Target, the UPF0102 protein EBU82_01130 from Bacteroidota: MLETGKWGEQQAADFLTDKGYTILTRNYRHQKAEIDLIAQSGNWIIAVEVKTRTGKQMEDPFRAITKTKQRLLIKAINEYVRSWPSPVEVRMDAISIVHHQNEVFIQHIEDAFPAF

Starting design, a 93-residue minibinder: SEEEDLEPLNKGDLPQPVARYFKRILIDELVEDPLDKAELRRRLREVAGEKGEVTLKDLKRAVKEVLGDGVSDEEIEAIKDRALERAREEAAQ

Co-folded model of the target and the binder:
């Protein structure tokens, strides 16, 4: 069942587009990592992790991404930007989407963990 | 010192707000030119992806590759320590 994940990624993409970001790539894969969305804002290339939840959950939606996953995501975005013609800044963001009883709550954490 | 050079820049598990501020402040204090900042970040990001962490030795090497001998090892160490202190202050606000 991937419907909730696909729906959540579309919600995140729309949210970012409304904020003025340009969506460059979805589901970018490198080795064992997948970046859900890659977006651009000016000279910033932003890898976005999307977490979608259903129901009334009190968990911190911005719980730190594990060190192992951080490393893999950094490797993936490094590969993505390697072919860019000039240096770009890179940022790692997280978007949490909670869907409960026809209500949608979206939280966007910019720079959720530093990539450098 | 040689032992300090092998330590991770953030001394292990800094809370995410402190880690974010630390890395931003560190780069801003080491380099003023935006293109040099981007290049330094790129080099350090490559190390982070390959090794899972960045040590003081890695930082010194990357700074010398971008800026040459314009910043001494002692200056880099002082900036790193100051950036960490500043990051903790910013996270507390």

The site combined a helical stretch of the target (Lys67, Arg71, Ile74, Lys75, Asn78, Arg82), strand residues (Trp44, Glu89, Val90), a loop containing Pro87, and the tail from Glu110 to Phe116. The binder faced it mainly with helices 2 and 3. All structures and binding outcomes here were computational predictions, and none was measured.

## Variant 1

Arg20Glu with Arg41Tyr was far inferior to the starting design by the score. In helix 2, Arg20 had hydrogen-bonded to the backbone of the target's Asp111. In helix 3, Arg41 had formed a salt bridge with the target's Glu89 and lain against its Phe116. The variant could not be placed reliably. Both changes removed positive charge beside acidic residues, and glutamate may have added repulsion.

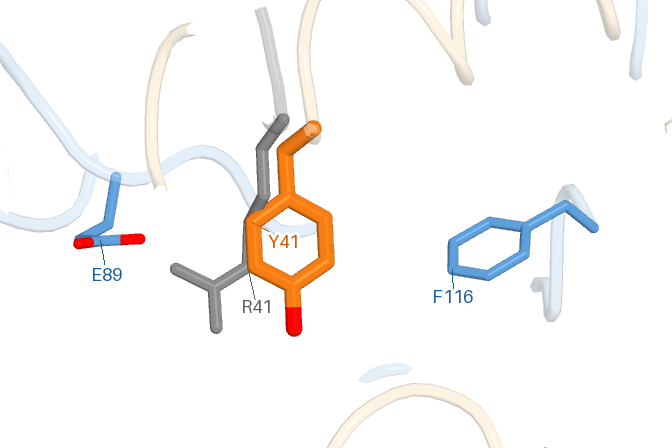
Arg41Tyr near the target's Glu89 and Phe116, with the old side chain gray, the new one orange and target residues blue. Dashes in these pictures mark polar contacts in a single prediction; the text counts only contacts that most of the models share.

## Variant 2

Predicted affinity fell sharply with Lys23Ile and Lys51Tyr. Lys23, in helix 2, had rested against the target's Pro114 and Phe116, while Lys51, in helix 3, only grazed its Arg71. No dependable complex emerged. Isoleucine may have lacked the flexible reach of lysine, although either change could have been responsible.

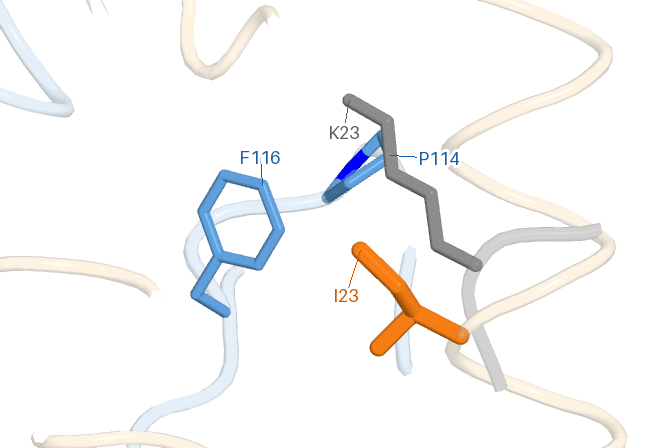
Lys23Ile beside the target's Pro114 and Phe116.

## Variant 3

Arg45Val and Val54Trp were predicted to be severely damaging together. From helix 3, Arg45 had hydrogen-bonded to the target's Asn78 and contacted its Val90, Ala115 and Phe116. The binder's loop residue Val54 also touched that phenylalanine. The new binding mode was uncertain, but valine lacks arginine's length and polar tip, and tryptophan may have crowded the target's ring.

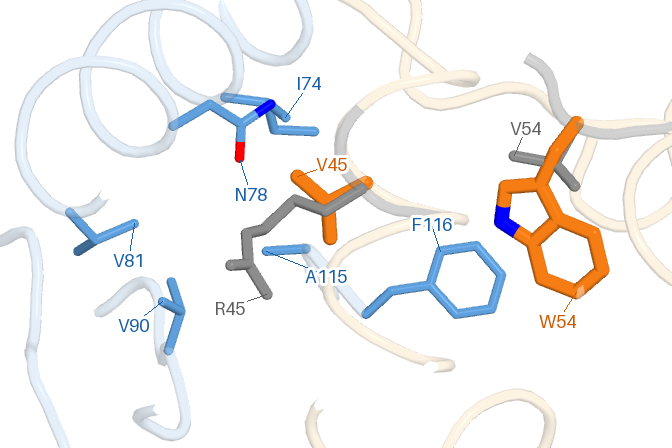
Arg45Val and Val54Trp laid onto the earlier pose, with target residues including Asn78, Val90 and Phe116.

## Variant 4

The combination of Glu46Ala and Gly49Lys, both in helix 3, ranked far worse. Glu46 had formed a salt bridge with the target's Arg82, and the backbone of Gly49 had hydrogen-bonded to its Arg71. The model found no convincing placement. Removing an acid and adding a long, basic side chain probably suited this positively charged target helix poorly.

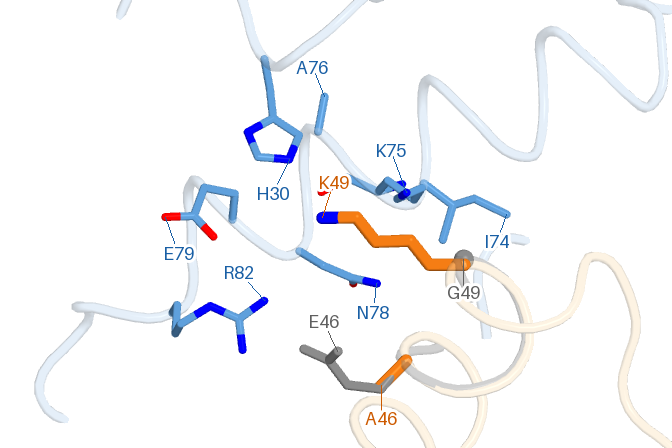
Gly49Lys and Glu46Ala laid onto the earlier pose, near target residues including Lys75, Asn78 and Arg82.

## Variant 5

For Leu44Val with Arg45Lys, the predicted effect was strongly negative. Leu44, in helix 3, had pressed against the target's Phe116, next to the network that Arg45 made around the target's Asn78. No trustworthy pose remained. Lysine kept the charge but lacked arginine's broad hydrogen-bonding group, and valine, which branches close to the backbone, may have strained the helix.

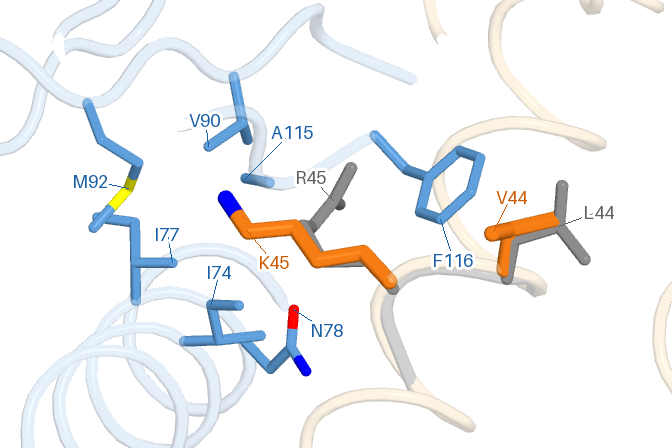
Arg45Lys and Leu44Val laid onto the earlier pose, with target residues including Asn78, Val90 and Phe116.

## Variant 6

Leu44Ala with Glu50Phe was predicted to be tolerated, ranking about level with the starting design, which remained the running best. Ala44 still touched the target's Phe116, suggesting that leucine's bulk was dispensable. In helix 3, Phe50 lost the backbone hydrogen bond that Glu50 had made to the target's Arg71, and only brushed that residue and Lys75. New contacts with the target's Trp44 and Pro87 may have offset this and other losses at its Pro114 and Asn78.

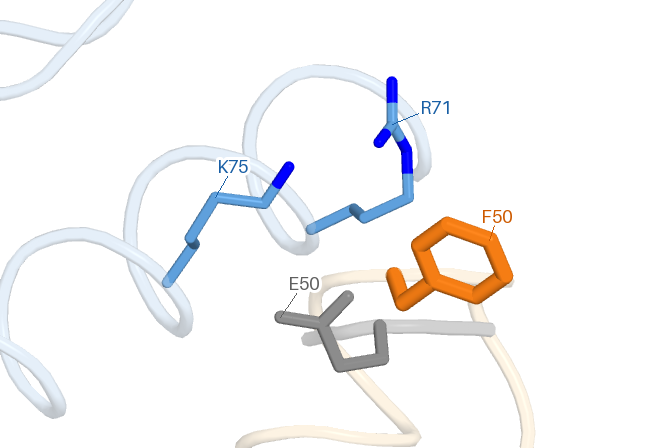
Glu50Phe beside the target's Arg71 and Lys75.

## Variant 7

Leu9Phe and Lys51Ser together lowered predicted affinity steeply. The loop residue Leu9 had only skimmed the target's Phe116, and Lys51 had been similarly marginal at its Arg71. Such light contacts did not explain why the complex could no longer be modelled with confidence.

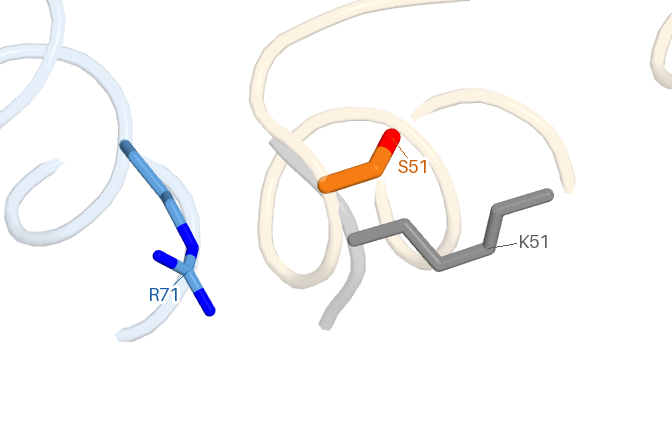
Lys51Ser near the target's Arg71.

## Variant 8

With Arg41Phe and Leu44Val, the design was far inferior by the score. Both original side chains had contacted the target's Phe116, and Arg41 had also paired with its Glu89. The variant's position on the target was unresolved. Phenylalanine could offer no polar partner there, while valine again put a branched, helix-disfavoring residue at position 44.

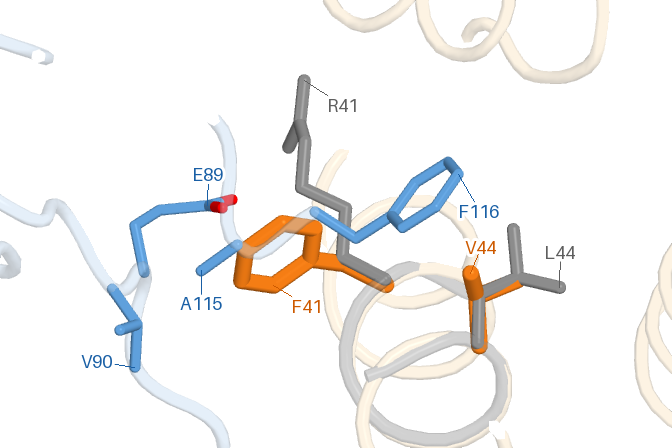
Arg41Phe and Leu44Val laid onto the earlier pose, with the target's Glu89, Val90, Ala115 and Phe116.

## Variant 9

Predicted affinity rose with Ala48Val and Gly49Ala, and this variant became the running best. In helix 3, Ala48 had touched the target's Ile74, whereas Val48 met its Phe116. Ala49 kept the backbone hydrogen bond to the target's Arg71 and added contact with its Lys75. These small nonpolar additions probably filled spare room, and alanine may have steadied the helix.

Elsewhere, Arg20 gained a salt bridge to the target's Asp111, and Arg41 lost its bridge to the target's Glu89. The backbone hydrogen bond to the target's Asn78 passed from Arg45 to Arg42.

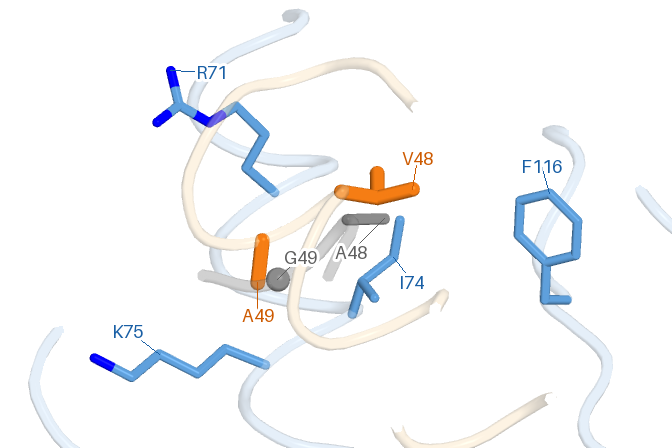
Gly49Ala and Ala48Val among the target's Arg71, Ile74, Lys75 and Phe116.

## Variant 10

Pro34Met with Arg45Lys ranked far below the new running best. Pro34, in helix 3, had sat against the target's Pro87. Arg45 had hydrogen-bonded to the target's Asn78 and Phe116 backbone while lying along its Ile74 and Val90. No reliable arrangement was found. As in variant 5, charge alone seemed insufficient at position 45, although losing the rigid proline may also have mattered.

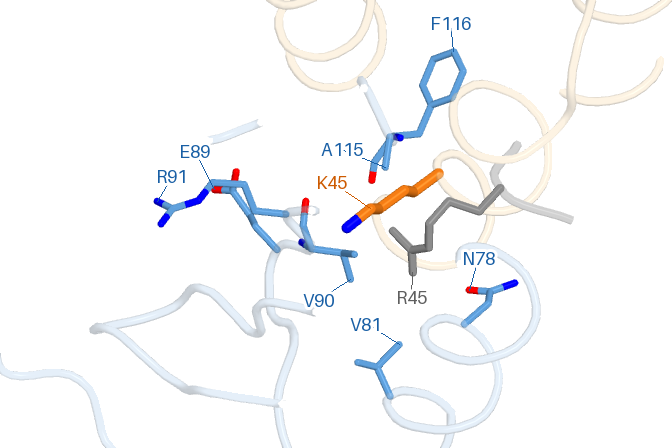
Arg45Lys laid onto the earlier pose, with target residues including Asn78, Val90 and Phe116.

## Variant 11

The predicted effect of Lys23Phe with Leu44Ile was heavily negative. Both original residues had touched the target's Phe116, and Lys23 also reached its Pro114. The pose became uncertain, so adding an aromatic ring brought no evident benefit. Isoleucine shares valine's branching, which may explain why both accompanied large drops at position 44 while helix-friendly alanine did not.

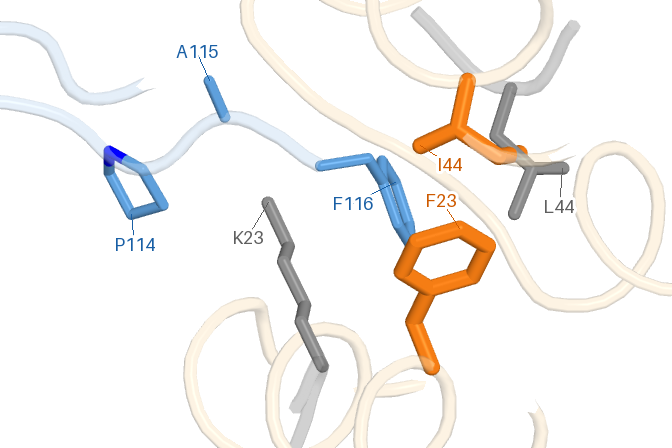
Lys23Phe and Leu44Ile laid onto the earlier pose, beside the target's Pro114, Ala115 and Phe116.

## Variant 12

Lys23Met combined with Arg41Asn was predicted to be highly damaging. Lys23 and Arg41 had both lain against the target's Phe116, and the variant had no well-defined placement. Methionine kept lysine's flexibility but lost its polar tip, and asparagine was much shorter than arginine. Polar groups with enough reach may have been needed around the target's tail.

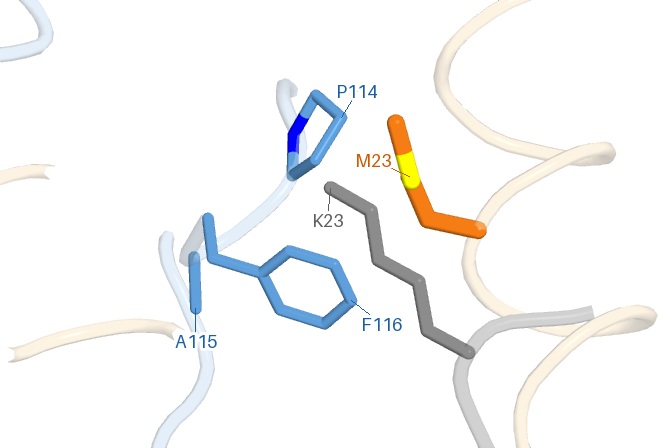
Lys23Met beside the target's Pro114, Ala115 and Phe116.

## Variant 13

Arg42Asn and Arg45Ile sent predicted affinity far down. Arg42, in helix 3, had hydrogen-bonded through its backbone to the target's Asn78, with its charge close to the target's Arg82. No credible complex was obtained. Any relief of that repulsion was probably outweighed by losing Arg45, whose side-chain hydrogen bonds isoleucine could not make.

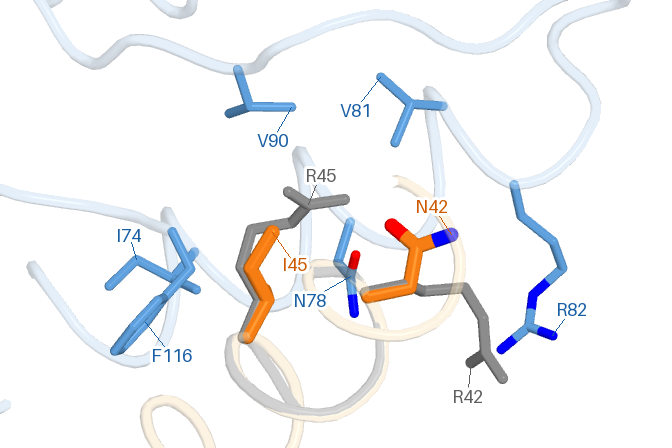
Arg45Ile and Arg42Asn laid onto the earlier pose, with target residues including Asn78, Arg82 and Phe116.

## Variant 14

Arg20Ile with Lys23Glu ranked worse than the running best. Ile20 touched the target's Asp111, Phe113 and Pro114 but gave up the salt bridge to Asp111. Glu23 kept lysine's contacts and added hydrogen bonds to the backbone of the target's Ala115 and Phe116.

Salt bridges formed from Arg24 to the target's Asp111 and from Arg41 to its Glu89. However, Arg41 left the target's Phe116, and Arg42 and Arg45 lost interactions with its Asn78. The gains apparently did not make up for this loosening along helix 3.

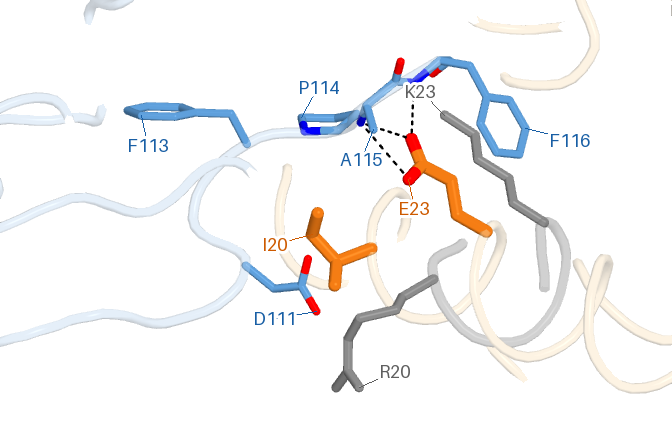
Lys23Glu and Arg20Ile along the target's Asp111, Phe113, Pro114, Ala115 and Phe116.

## Variant 15

Leu6Glu with Glu50Tyr was superior by the score, and both changes were carried forward. Position 6, in helix 1, had no persistent target contact before or after. Tyr50 kept the backbone hydrogen bond to the target's Arg71, which Phe50 had lacked in variant 6. The contacts did not account for the improvement, and neither change could be credited alone.

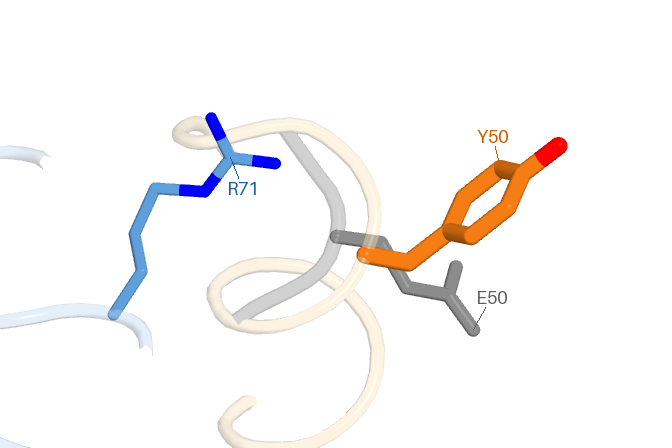
Glu50Tyr beside the target's Arg71.

## Variant 16

Predicted affinity fell a long way with Val48Lys and Ala49Glu. Val48 had contacted the target's Phe116, and Ala49 its Arg71 and Lys75. The binder now adopted a different pose, in which Lys48 made no lasting contact and Glu49 hydrogen-bonded to the target's Trp44. Together with variant 4, this suggested that the original site had little room for long, charged side chains here.

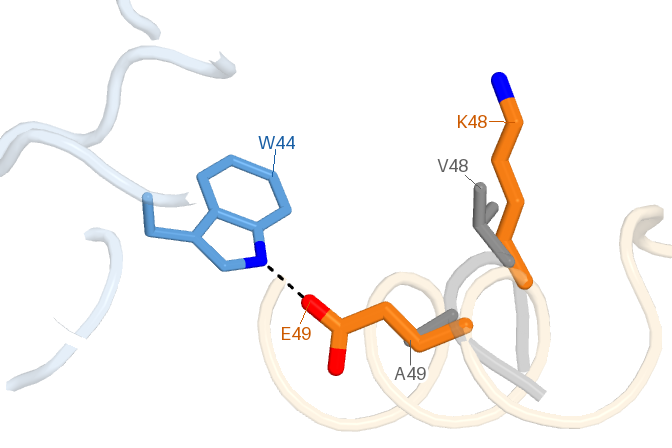
Ala49Glu and Val48Lys with the target's Trp44, the old binder laid onto the new pose.

## Variant 17

The pairing of Glu46Ile and Val54Ile ranked much worse. Ile46 lost the salt bridge to the target's Arg82 and only grazed its Asn78. Ile54 touched the target's Phe116 as valine had, and Ile27 gained contact there, but Ala49 and Tyr50 lost their backbone hydrogen bonds to the target's Arg71. The cost plausibly came from weaker attachment to the target's basic helix.

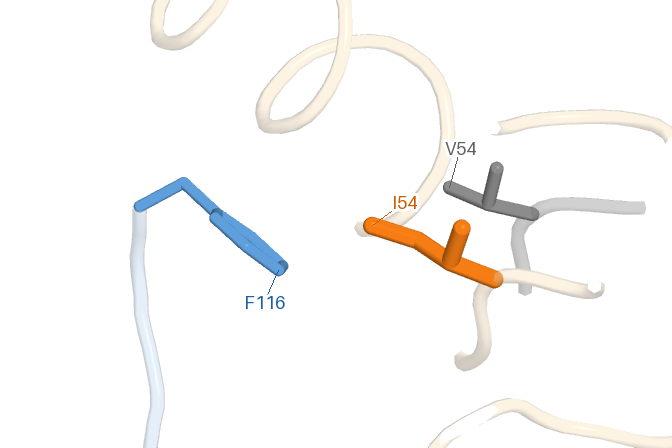
Val54Ile against the target's Phe116.

## Variant 18

Leu35Lys with Glu90Leu was predicted to be advantageous and became the running best. In helix 3, Lys35 made only glancing contact with the target's Pro87, where leucine had sat firmly. Position 90, in the binder's helix 5, made no regular target contact in either form. Arg24 gained a salt bridge to the target's Glu89, and Arg41 a hydrogen bond to its Phe116 backbone, so the benefit may have been indirect.

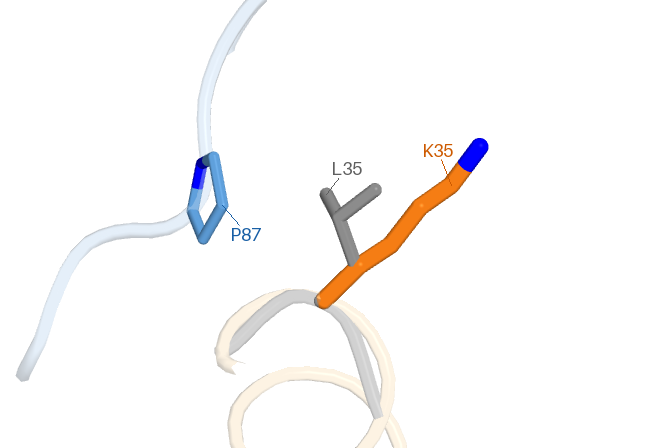
Leu35Lys beside the target's Pro87.

## The final design

Variant 18 was the overall best, carrying Leu6Glu, Leu35Lys, Ala48Val, Gly49Ala, Glu50Tyr and Glu90Leu. It ranked far better than the starting design, and its interface was predicted with confidence.

Final sequence: SEEEDEEPLNKGDLPQPVARYFKRILIDELVEDPKDKAELRRRLREVVAYKGEVTLKDLKRAVKEVLGDGVSDEEIEAIKDRALERARELAAQ

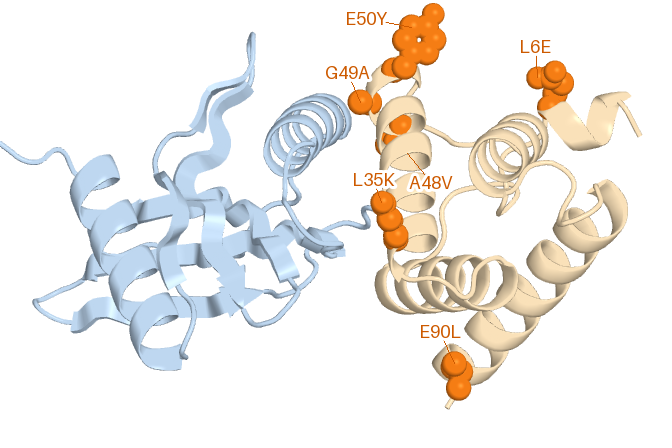
The final complex, with the target pale blue, the binder pale orange and side chains that differ from the start as orange spheres.

## What the predictions favored

Because changes came in pairs, the preferences at single positions remained inferences. The predictions favored surrounding the target's Phe116 with the binder's Leu44, Val48 and Val54 and the long stems of Lys23, Arg41 and Arg45. Arg45 appeared central, linking the target's Asn78 to its tail, and every variant that replaced it ranked far worse, even with lysine.

Complementary charges framed this core. The binder's Arg20 paired with the target's Asp111, and its Arg24 and Arg41 with the target's Glu89. On the basic side, the binder's Glu46 and Asp13 met the target's Arg82 and Lys67, respectively. Small nonpolar residues suited binder positions 48 and 49, with the backbone at 49 and 50 hydrogen-bonding to the target's Arg71.

The predictions disfavored replacing Arg20, Lys23, Arg41, Arg45 or Glu46, putting valine or isoleucine at 44, placing long, charged side chains at 48 or 49, and enlarging Val54.